The target is a helix-turn-helix domain-containing protein from Bacillaceae, and the binder is a 91-residue minibinder.

Target sequence: MEIGPLIKLHRIKQSMTQEDLAAGIVSESYLSKIENQKTDASPEVIALLCERLGIQLNAENEDMIKEKAEEWLRFFMMRIVEKNGTQSTKN

Starting binder sequence: NNVSSAADEFLSSPEFKNFLKKMLSMQESVDDLKDFLKNVREAAKETAEEAYNTLKKEGLSAEEIAAVLAILALVVRAIEEKIKKLIKENA

The two are predicted to dock like this:
Amino acid sequence: MEIGPLIKLHRIKQSMTQEDLAAGIVSESYLSKIENQKTDASPEVIALLCERLGIQLNAENEDMIKEKAEEWLRFFMMRIVEKNGTQSTKN
Amino acid sequence: NNVSSAADEFLSSPEFKNFLKKMLSMQESVDDLKDFLKNVREAAKETAEEAYNTLKKEGLSAEEIAAVLAILALVVRAIEEKIKKLIKENA
Repeated sequence: MEIGPLIKLHRIKQSMTQEDLAAGIVSESYLSKIENQKTDASPEVIALLCERLGIQLNAENEDMIKEKAEEWLRFFMMRIVEKNGTQSTKN
Repeated sequence: NNVSSAADEFLSSPEFKNFLKKMLSMQESVDDLKDFLKNVREAAKETAEEAYNTLKKEGLSAEEIAAVLAILALVVRAIEEKIKKLIKENA
């Protein structure tokens, strides 16, 4: 299942309108295109929509998901260090 | 909700606490804090993009990817709120 249809499935399960889910993140029409696979949402938009939907960890893969999240959060922290560490120079 | 608990686990970890303490100690002004906030937002966007693409190539399901991105978004939000609070307090 692709991420757009997944977002739609979770939205419908929670009896949310497209307006409810999209508010403050994207336009309602853009969300409709995402759900129907008419456009690729940026991963940042996907993250915000999934957070609002309250997507849960399954017991079967919870440890793997936490491990993956930690790996990407370390990547995130490294990026922040690089950006704060001033310009890259070859003195 | 177990996605929120996973985010809280990371936020409470020594690795993250040491990272945040170090980064905040380097900020000497409100302008530094504003630059730090900008760097966090940029790193979050880049991380979400890289994580989505990499996890998809690794064969994670849409549900698994959504969970990782949701955890990332929650951690990023917590950091942004802390930086915003410090900016307000030192304005």

Every structure and every outcome in these notes is a model's prediction, not a laboratory measurement, and whether any of these designs really binds is unknown.

The site lies mostly on target helices. One part is a long helix running from E62 to Q87, which offers greasy and aromatic residues (I65, L73, F76, M77, I80) mixed with positive charges (K66, K68, R74, R79, K83). W72 and F75 add two more aromatic rings. A second part is formed by P43, E44, I46, A47, C50 and E51, and a loop at I55, Q56 and L57 borders the site.

The binder has four helices. Helix 1 reaches Q56, L57 and K66 and runs on to L73 and M77. Helix 2 covers the far end of the long target helix, around M77, I80 and N84. Helices 3 and 4 make most of the remaining contacts, from P43 and A47 across to W72 and F76. Each design below changes the best design so far, which at first is the starting binder.

## Design 1: M23L

Binder M23 sits on helix 2 and touches target N84. The substitution exchanges one greasy side chain for another of similar size. Provided M23L is present, the binder's predicted hold on the target will stay as it is. L23 still rests against N84, probably because the two side chains are so alike. The starting binder remains the best design so far.

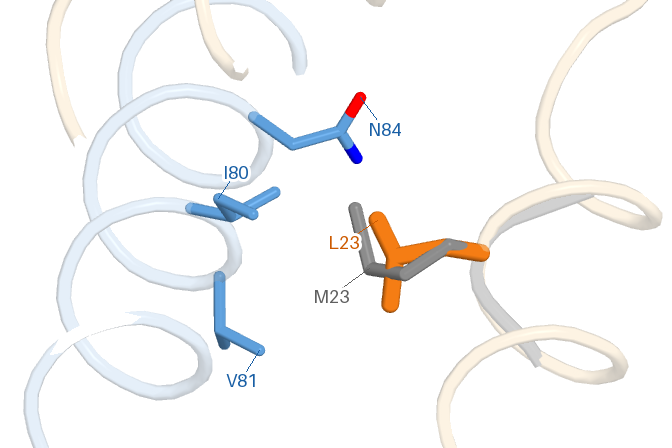
Close-up of M23L, with the old side chain in gray, the new one in orange and target residues I80, V81 and N84 in blue. Throughout, dashed lines are the polar contacts of just the one model drawn; the description keeps to bonds found in a majority of the models.

## Design 2: T54S

Binder T54, on helix 3, lies against target W72. Serine keeps the hydroxyl group and drops a methyl. The T54S substitution is predicted to be neutral with respect to affinity for the target. S54 still meets W72, so the missing methyl seems to matter little here. Nearby, binder T47 loses its contact with F75 while E50 gains a salt bridge with R79. The best design so far is unchanged.

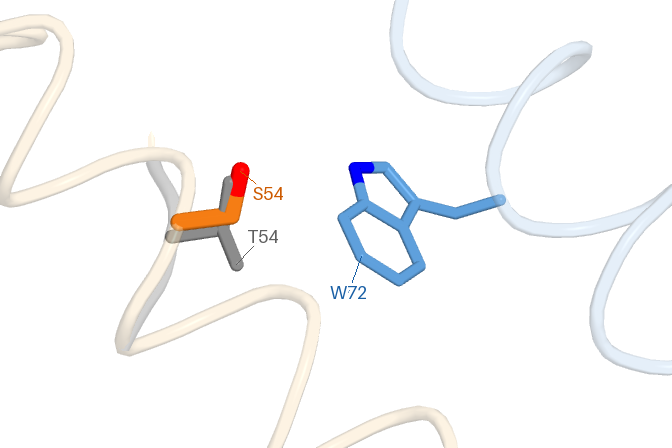
Close-up of T54S beside target residue W72.

## Design 3: E49W

Binder E49 is on helix 3, next to target P43. The substitution replaces a negative charge with a large aromatic ring. As for E49W, the binder is predicted to end up binding about as well as before. W49 touches P43 and no other target residue, so the extra bulk probably finds little new surface to cover. The starting binder stays in place.

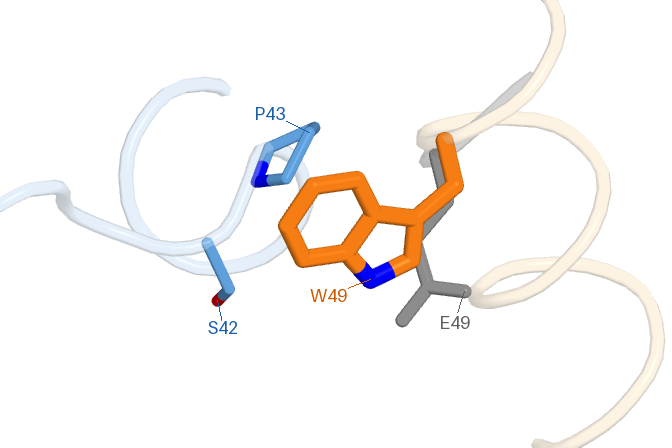
Close-up of E49W near target residues S42 and P43.

## Design 4: F10Y and V76P

Two substitutions come together. Binder F10, on helix 1, touches target L73 and M77; V76, on helix 4, touches F76. Incorporating F10Y and V76P will not alter the predicted affinity. Y10 keeps L73 but exchanges M77 for E70, and P76 still reaches F76. Around them, N2 loses its contacts with L57, while N1 gains a backbone hydrogen bond to that same residue. Gains and losses may simply cancel, and the pair can't show what either change does alone. The best design so far stands.

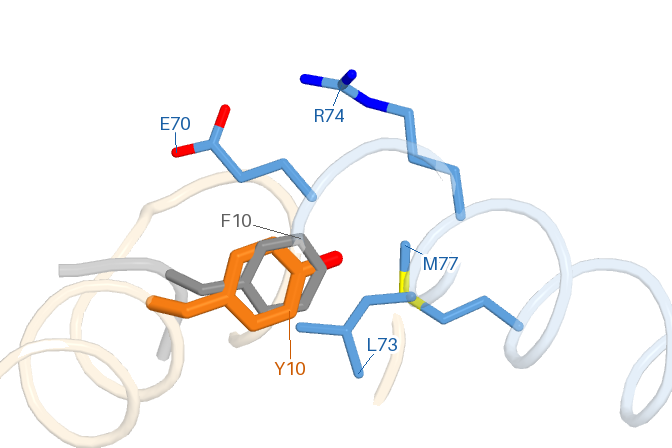
Close-up of F10Y with target residues E70, L73, R74 and M77.

## Design 5: N2L and E42F

Binder N2, at the start of helix 1, hydrogen-bonds through its backbone to target Q56 and through its side chain to the backbone of L57. On helix 3, E42 forms a salt bridge with K83. Both residues become greasy. The predicted outcome of N2L and E42F for engagement of the target is a loss. L2 turns to E62, I65 and K66, and F42 still touches K83 but without the salt bridge. The likely reason is that neither new side chain can replace the polar bonds given up, though the share of each is unknown. The starting binder is kept.

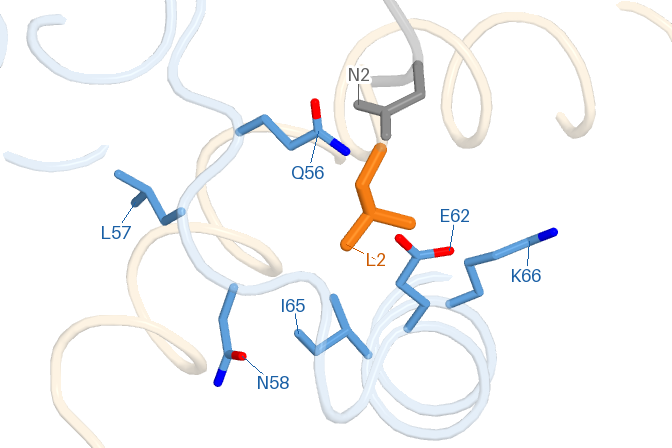
Close-up of N2L with target residues Q56, L57, N58, E62, I65 and K66.

## Design 6: M23L and I79T

M23L returns, now joined by a change on helix 4, where binder I79 touches target F76. Threonine is smaller and more polar than isoleucine. Provided M23L and I79T are present, the binder's predicted hold on the target will tighten. L23 still meets N84, whereas T79 only grazes F76, and L72 loses its own contact with F76. The contacts don't explain the gain. M23L made no difference by itself, which points toward I79T or the combination, but I79T is never tested alone. Both substitutions are carried forward.

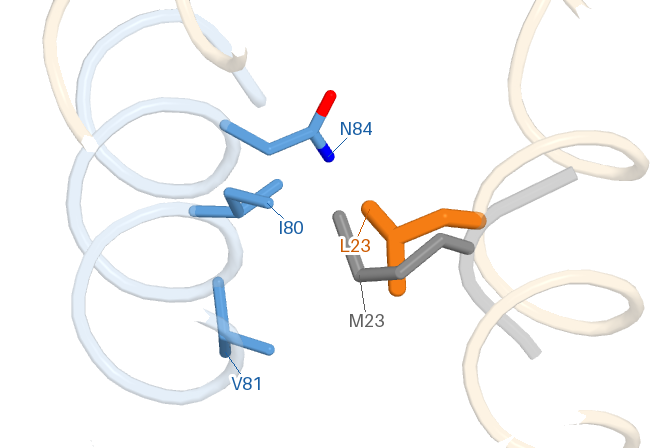
Close-up of M23L with target residues I80, V81 and N84.

## Design 7: Y52G and L55A

Both positions are on helix 3. Binder Y52 lies against target P43 and I46, and L55 against K68. The Y52G and L55A substitutions are predicted to reduce affinity for the target. Neither G52 nor A55 keeps a lasting contact with the target, and neighboring E49 loses P43 as well. The simplest reading is that two sizeable side chains have gone and left surface uncovered. Which loss costs more can't be told from the pair. The best design so far still carries Y52 and L55.

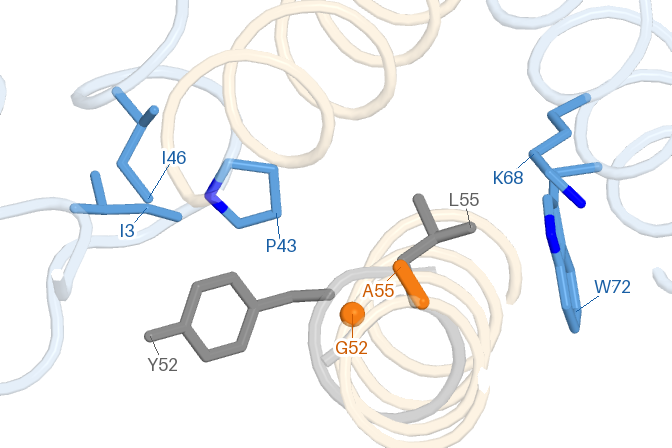
Close-up of Y52G and L55A with target residues I3, P43, I46, K68 and W72.

## Design 8: E50G

Binder E50, on helix 3, sits against target W72 and F75. Glycine removes the whole side chain. As for E50G, the binder is predicted to end up binding better. G50 hardly meets W72, but L72 on helix 4 now touches both W72 and A69. A plausible reason is that a charged side chain is a poor partner for two aromatic rings, so little is lost when it goes. E50G joins M23L and I79T in the best design so far.

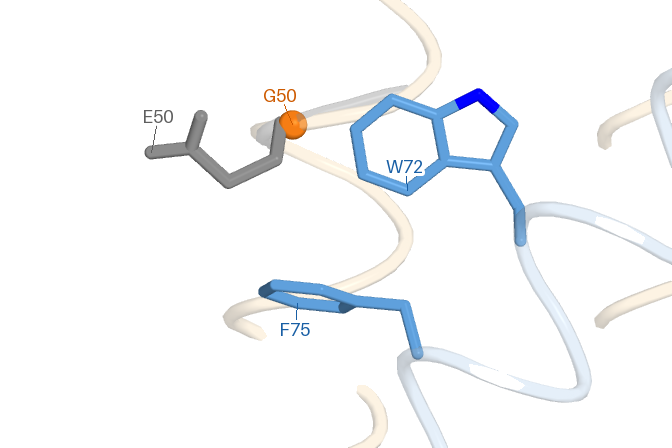
Close-up of E50G with target residues W72 and F75.

## Design 9: K45R

Binder K45, on helix 3, lies beside target E44. Arginine keeps the positive charge. Incorporating K45R will not alter the predicted affinity. R45 stays beside E44, and the shared charge probably makes the two residues interchangeable here. V68 loses its contact with K68, with no visible penalty. K45 is retained.

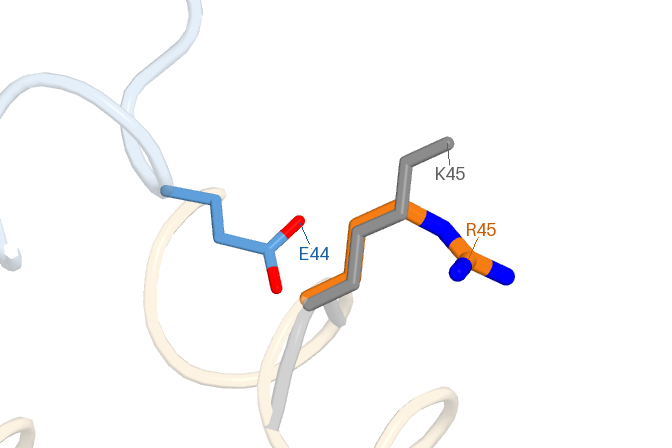
Close-up of K45R beside target residue E44.

## Design 10: E15W and E64D

Binder E15, on helix 2, touches target R74 and M77 and forms a salt bridge with R74. On helix 4, E64 hydrogen-bonds to N61 and touches I65. The predicted outcome of E15W and E64D for engagement of the target is no change. W15 keeps M77 but gives up R74. D64 keeps both of its partners, as might be expected when the acid is retained in a shorter side chain. L23 loses N84, while A67 gains L57 and I65. The best design so far is unchanged.

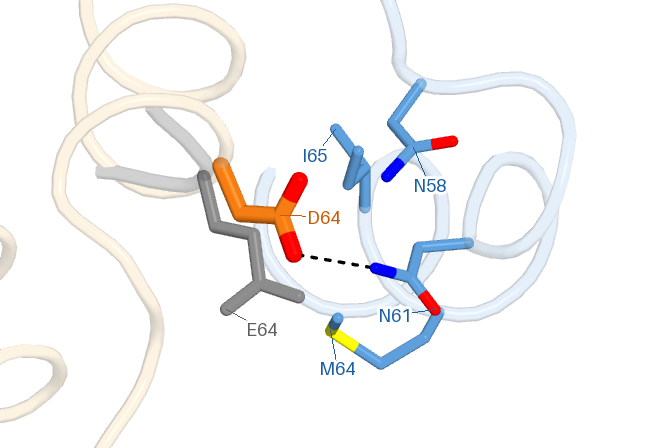
Close-up of E64D with target residues N58, N61, M64 and I65.

## Design 11: A73G

Binder A73, on helix 4, touches target A47 and E51. Glycine takes away its single methyl group. Provided A73G is present, the binder's predicted hold on the target will loosen. G73 just brushes A47 and no longer meets E51, and A66 loses C50. Even one methyl seems to count at this spot. A73 stays.

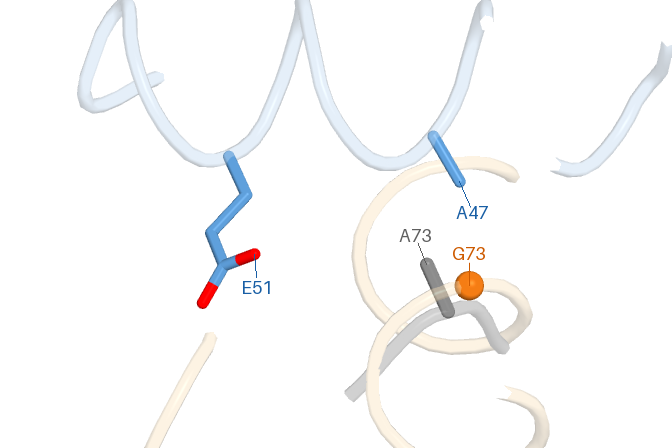
Close-up of A73G with target residues A47 and E51.

## Design 12: F19Y

Binder F19, on helix 2, lies against target M77, I80 and V81. Tyrosine keeps the ring and adds a hydroxyl. The F19Y substitution is predicted to be neutral with respect to affinity for the target. Y19 gains a hydrogen bond to the backbone of M77 but loses I80, while E15 and L23 lose contacts with M77 and N84. The new bond may do no more than pay for what is lost. F19 remains.

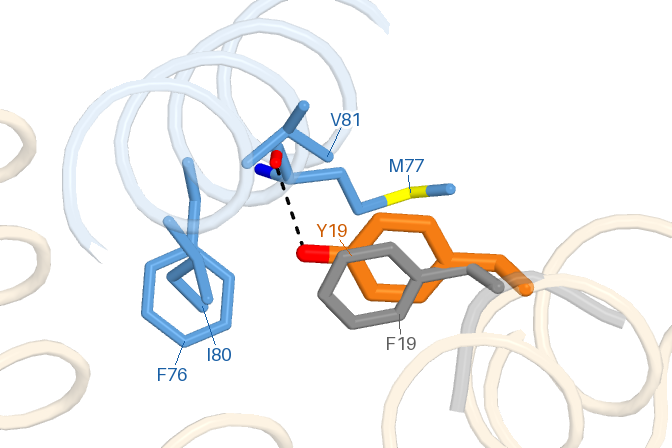
Close-up of F19Y with target residues F76, M77, I80 and V81.

## Design 13: E15K

Binder E15 appears again, with its salt bridge to target R74 and its contact with M77. This time its charge is reversed. As for E15K, the binder is predicted to end up binding about as well as before. K15 still touches M77, though it now places a positive charge near the positive R74. Since the salt bridge can be lost without a visible cost, it probably contributes little. The best design so far keeps E15.

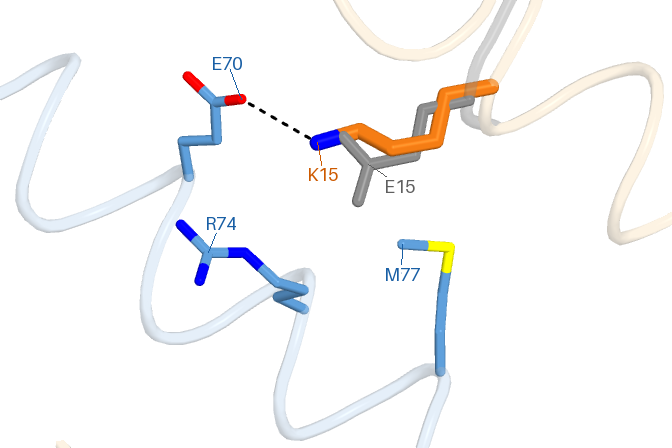
Close-up of E15K with target residues E70, R74 and M77.

## Design 14: A48Y

Binder A48, on helix 3, touches target P43 and E44. Tyrosine is far larger and aromatic. Incorporating A48Y will boost the predicted affinity. Y48 keeps both partners and adds A47, and E64 gains a contact with M64. The likely reason is size: the ring covers surface that alanine leaves open. A48Y is carried forward with M23L, I79T and E50G.

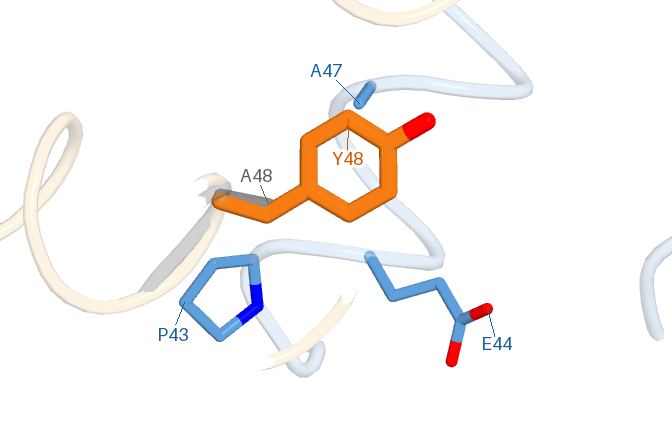
Close-up of A48Y with target residues P43, E44 and A47.

## Design 15: L60Y

Binder L60, in the loop between helices 3 and 4, touches target M64. The predicted outcome of L60Y for engagement of the target is no change. Y60 holds on to M64 and also reaches K68, yet this extra contact brings no visible benefit. The contacts don't say why. L60 is kept.

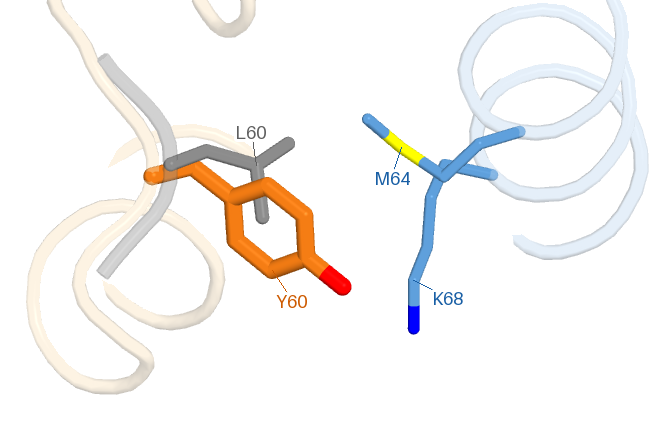
Close-up of L60Y with target residues M64 and K68.

## Design 16: A67L

Binder A67, on helix 4, only skims target I55, L57 and I65. Leucine is greasier and bulkier. Provided A67L is present, the binder's predicted hold on the target will loosen. L67 settles firmly against I55, Q56, L57 and I65, but N2 loses its backbone hydrogen bond to Q56. The larger side chain probably crowds a place with room only for a small one. A count of contacts alone would mislead here. A67 stays.

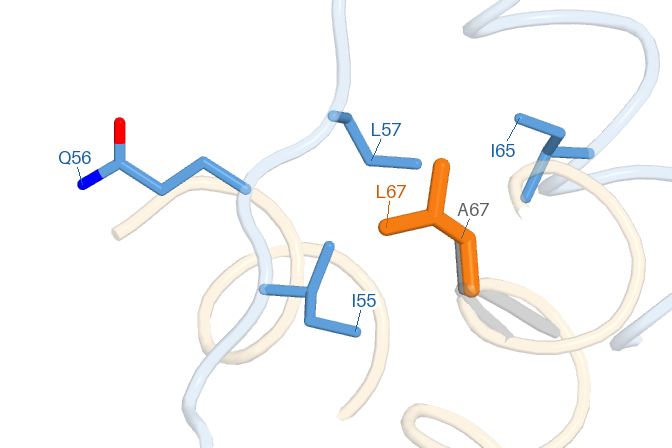
Close-up of A67L with target residues I55, Q56, L57 and I65.

## Design 17: E49R and Y52K

Two helix 3 residues change together. Binder E49 touches target P43, and Y52 touches P43 and I46. The E49R and Y52K substitutions are predicted to reduce affinity for the target by a large margin. R49 has no lasting contact, and K52 merely grazes I3. Y48 also loses E44, and A66 loses C50. A likely reason is that charged side chains are poor company for proline and isoleucine, but the pair doesn't show which change does the harm. The best design so far is untouched.

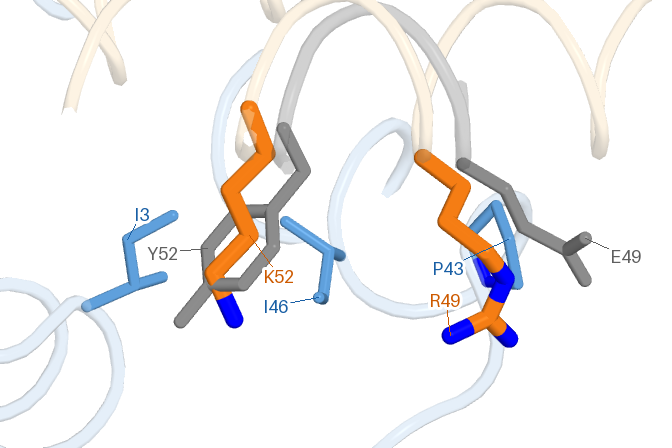
Close-up of E49R and Y52K with target residues I3, P43 and I46.

## Design 18: Y48R

Binder Y48 rests against target P43, E44 and A47. Arginine is also long, but it is charged and not aromatic. As for Y48R, the binder is predicted to end up binding far worse. R48 keeps all three partners and even adds a salt bridge with E44, so its own contacts don't explain the drop. N2 loses its backbone hydrogen bond to Q56, which is at most part of the story. Y48 is retained.

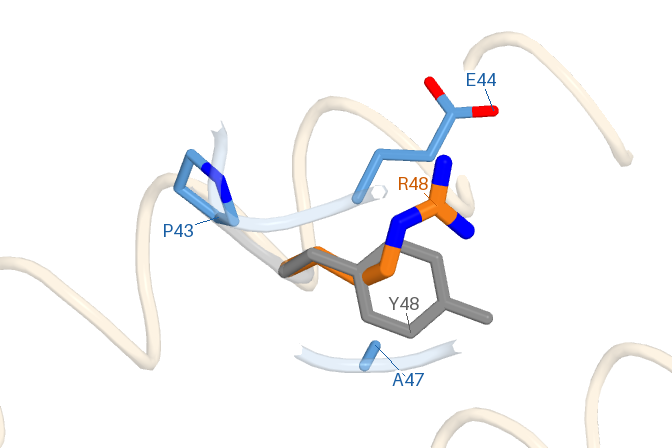
Close-up of Y48R with target residues P43, E44 and A47.

## Design 19: Y52Q and L69F

Binder Y52 touches target P43 and I46, and L69, on helix 4, touches I46 and A47. Incorporating Y52Q and L69F will reduce the predicted affinity. Q52 keeps P43 but loses I46, while F69 keeps its partners and adds P43. Glutamine's polar side chain is probably a weaker match for I46 than tyrosine's ring, though L69F may share the blame. Neither change is kept.

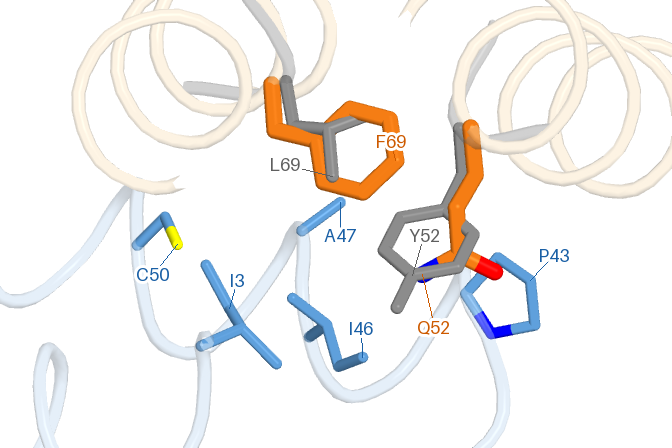
Close-up of Y52Q and L69F with target residues I3, P43, I46, A47 and C50.

## The best design overall

The best design is the one reached with A48Y. It differs from the starting binder by M23L, A48Y, E50G and I79T, and it is predicted to bind far better than that binder, with a confidently modelled interface.

Final binder sequence: NNVSSAADEFLSSPEFKNFLKKLLSMQESVDDLKDFLKNVREAAKETYEGAYNTLKKEGLSAEEIAAVLAILALVVRATEEKIKKLIKENA

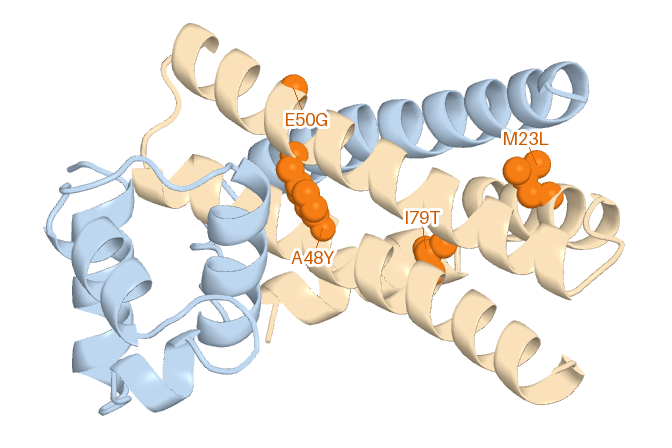
The whole final complex, with the target in pale blue, the binder in pale orange and the side chains that differ from the start as orange spheres.

## What this target wants from a binder

The predictions favor an aromatic side chain on helix 3 facing P43, E44 and A47. At position 48, tyrosine is predicted to beat alanine, and arginine to be much worse than tyrosine despite its salt bridge. Y52, beside P43 and I46, also looks worth keeping: glycine, lysine and glutamine all accompany predicted losses there, though always with a second change.

On helix 4, they favor small residues where the fit is close. A73 should not be trimmed to glycine, and A67 is predicted to do worse as leucine. Near W72 and F75, position 50 is predicted to do better with no side chain than with glutamate. Threonine at 79 is promising, but is seen only alongside M23L.

Polar contacts deserve separate judgment. The salt bridge from E15 to R74 appears dispensable, whereas losing the bonds of N2 and E42 together goes with weaker predicted binding. Several positions tolerate the changes tried: 19, 23, 45, 54 and 60 accept close relatives or, at 60, a larger ring, and 49 accepts tryptophan.

What to avoid, then, is arginine at position 48, leucine's bulk at 67, a bare glycine at 73, and the assumption that more contacts mean a better predicted affinity.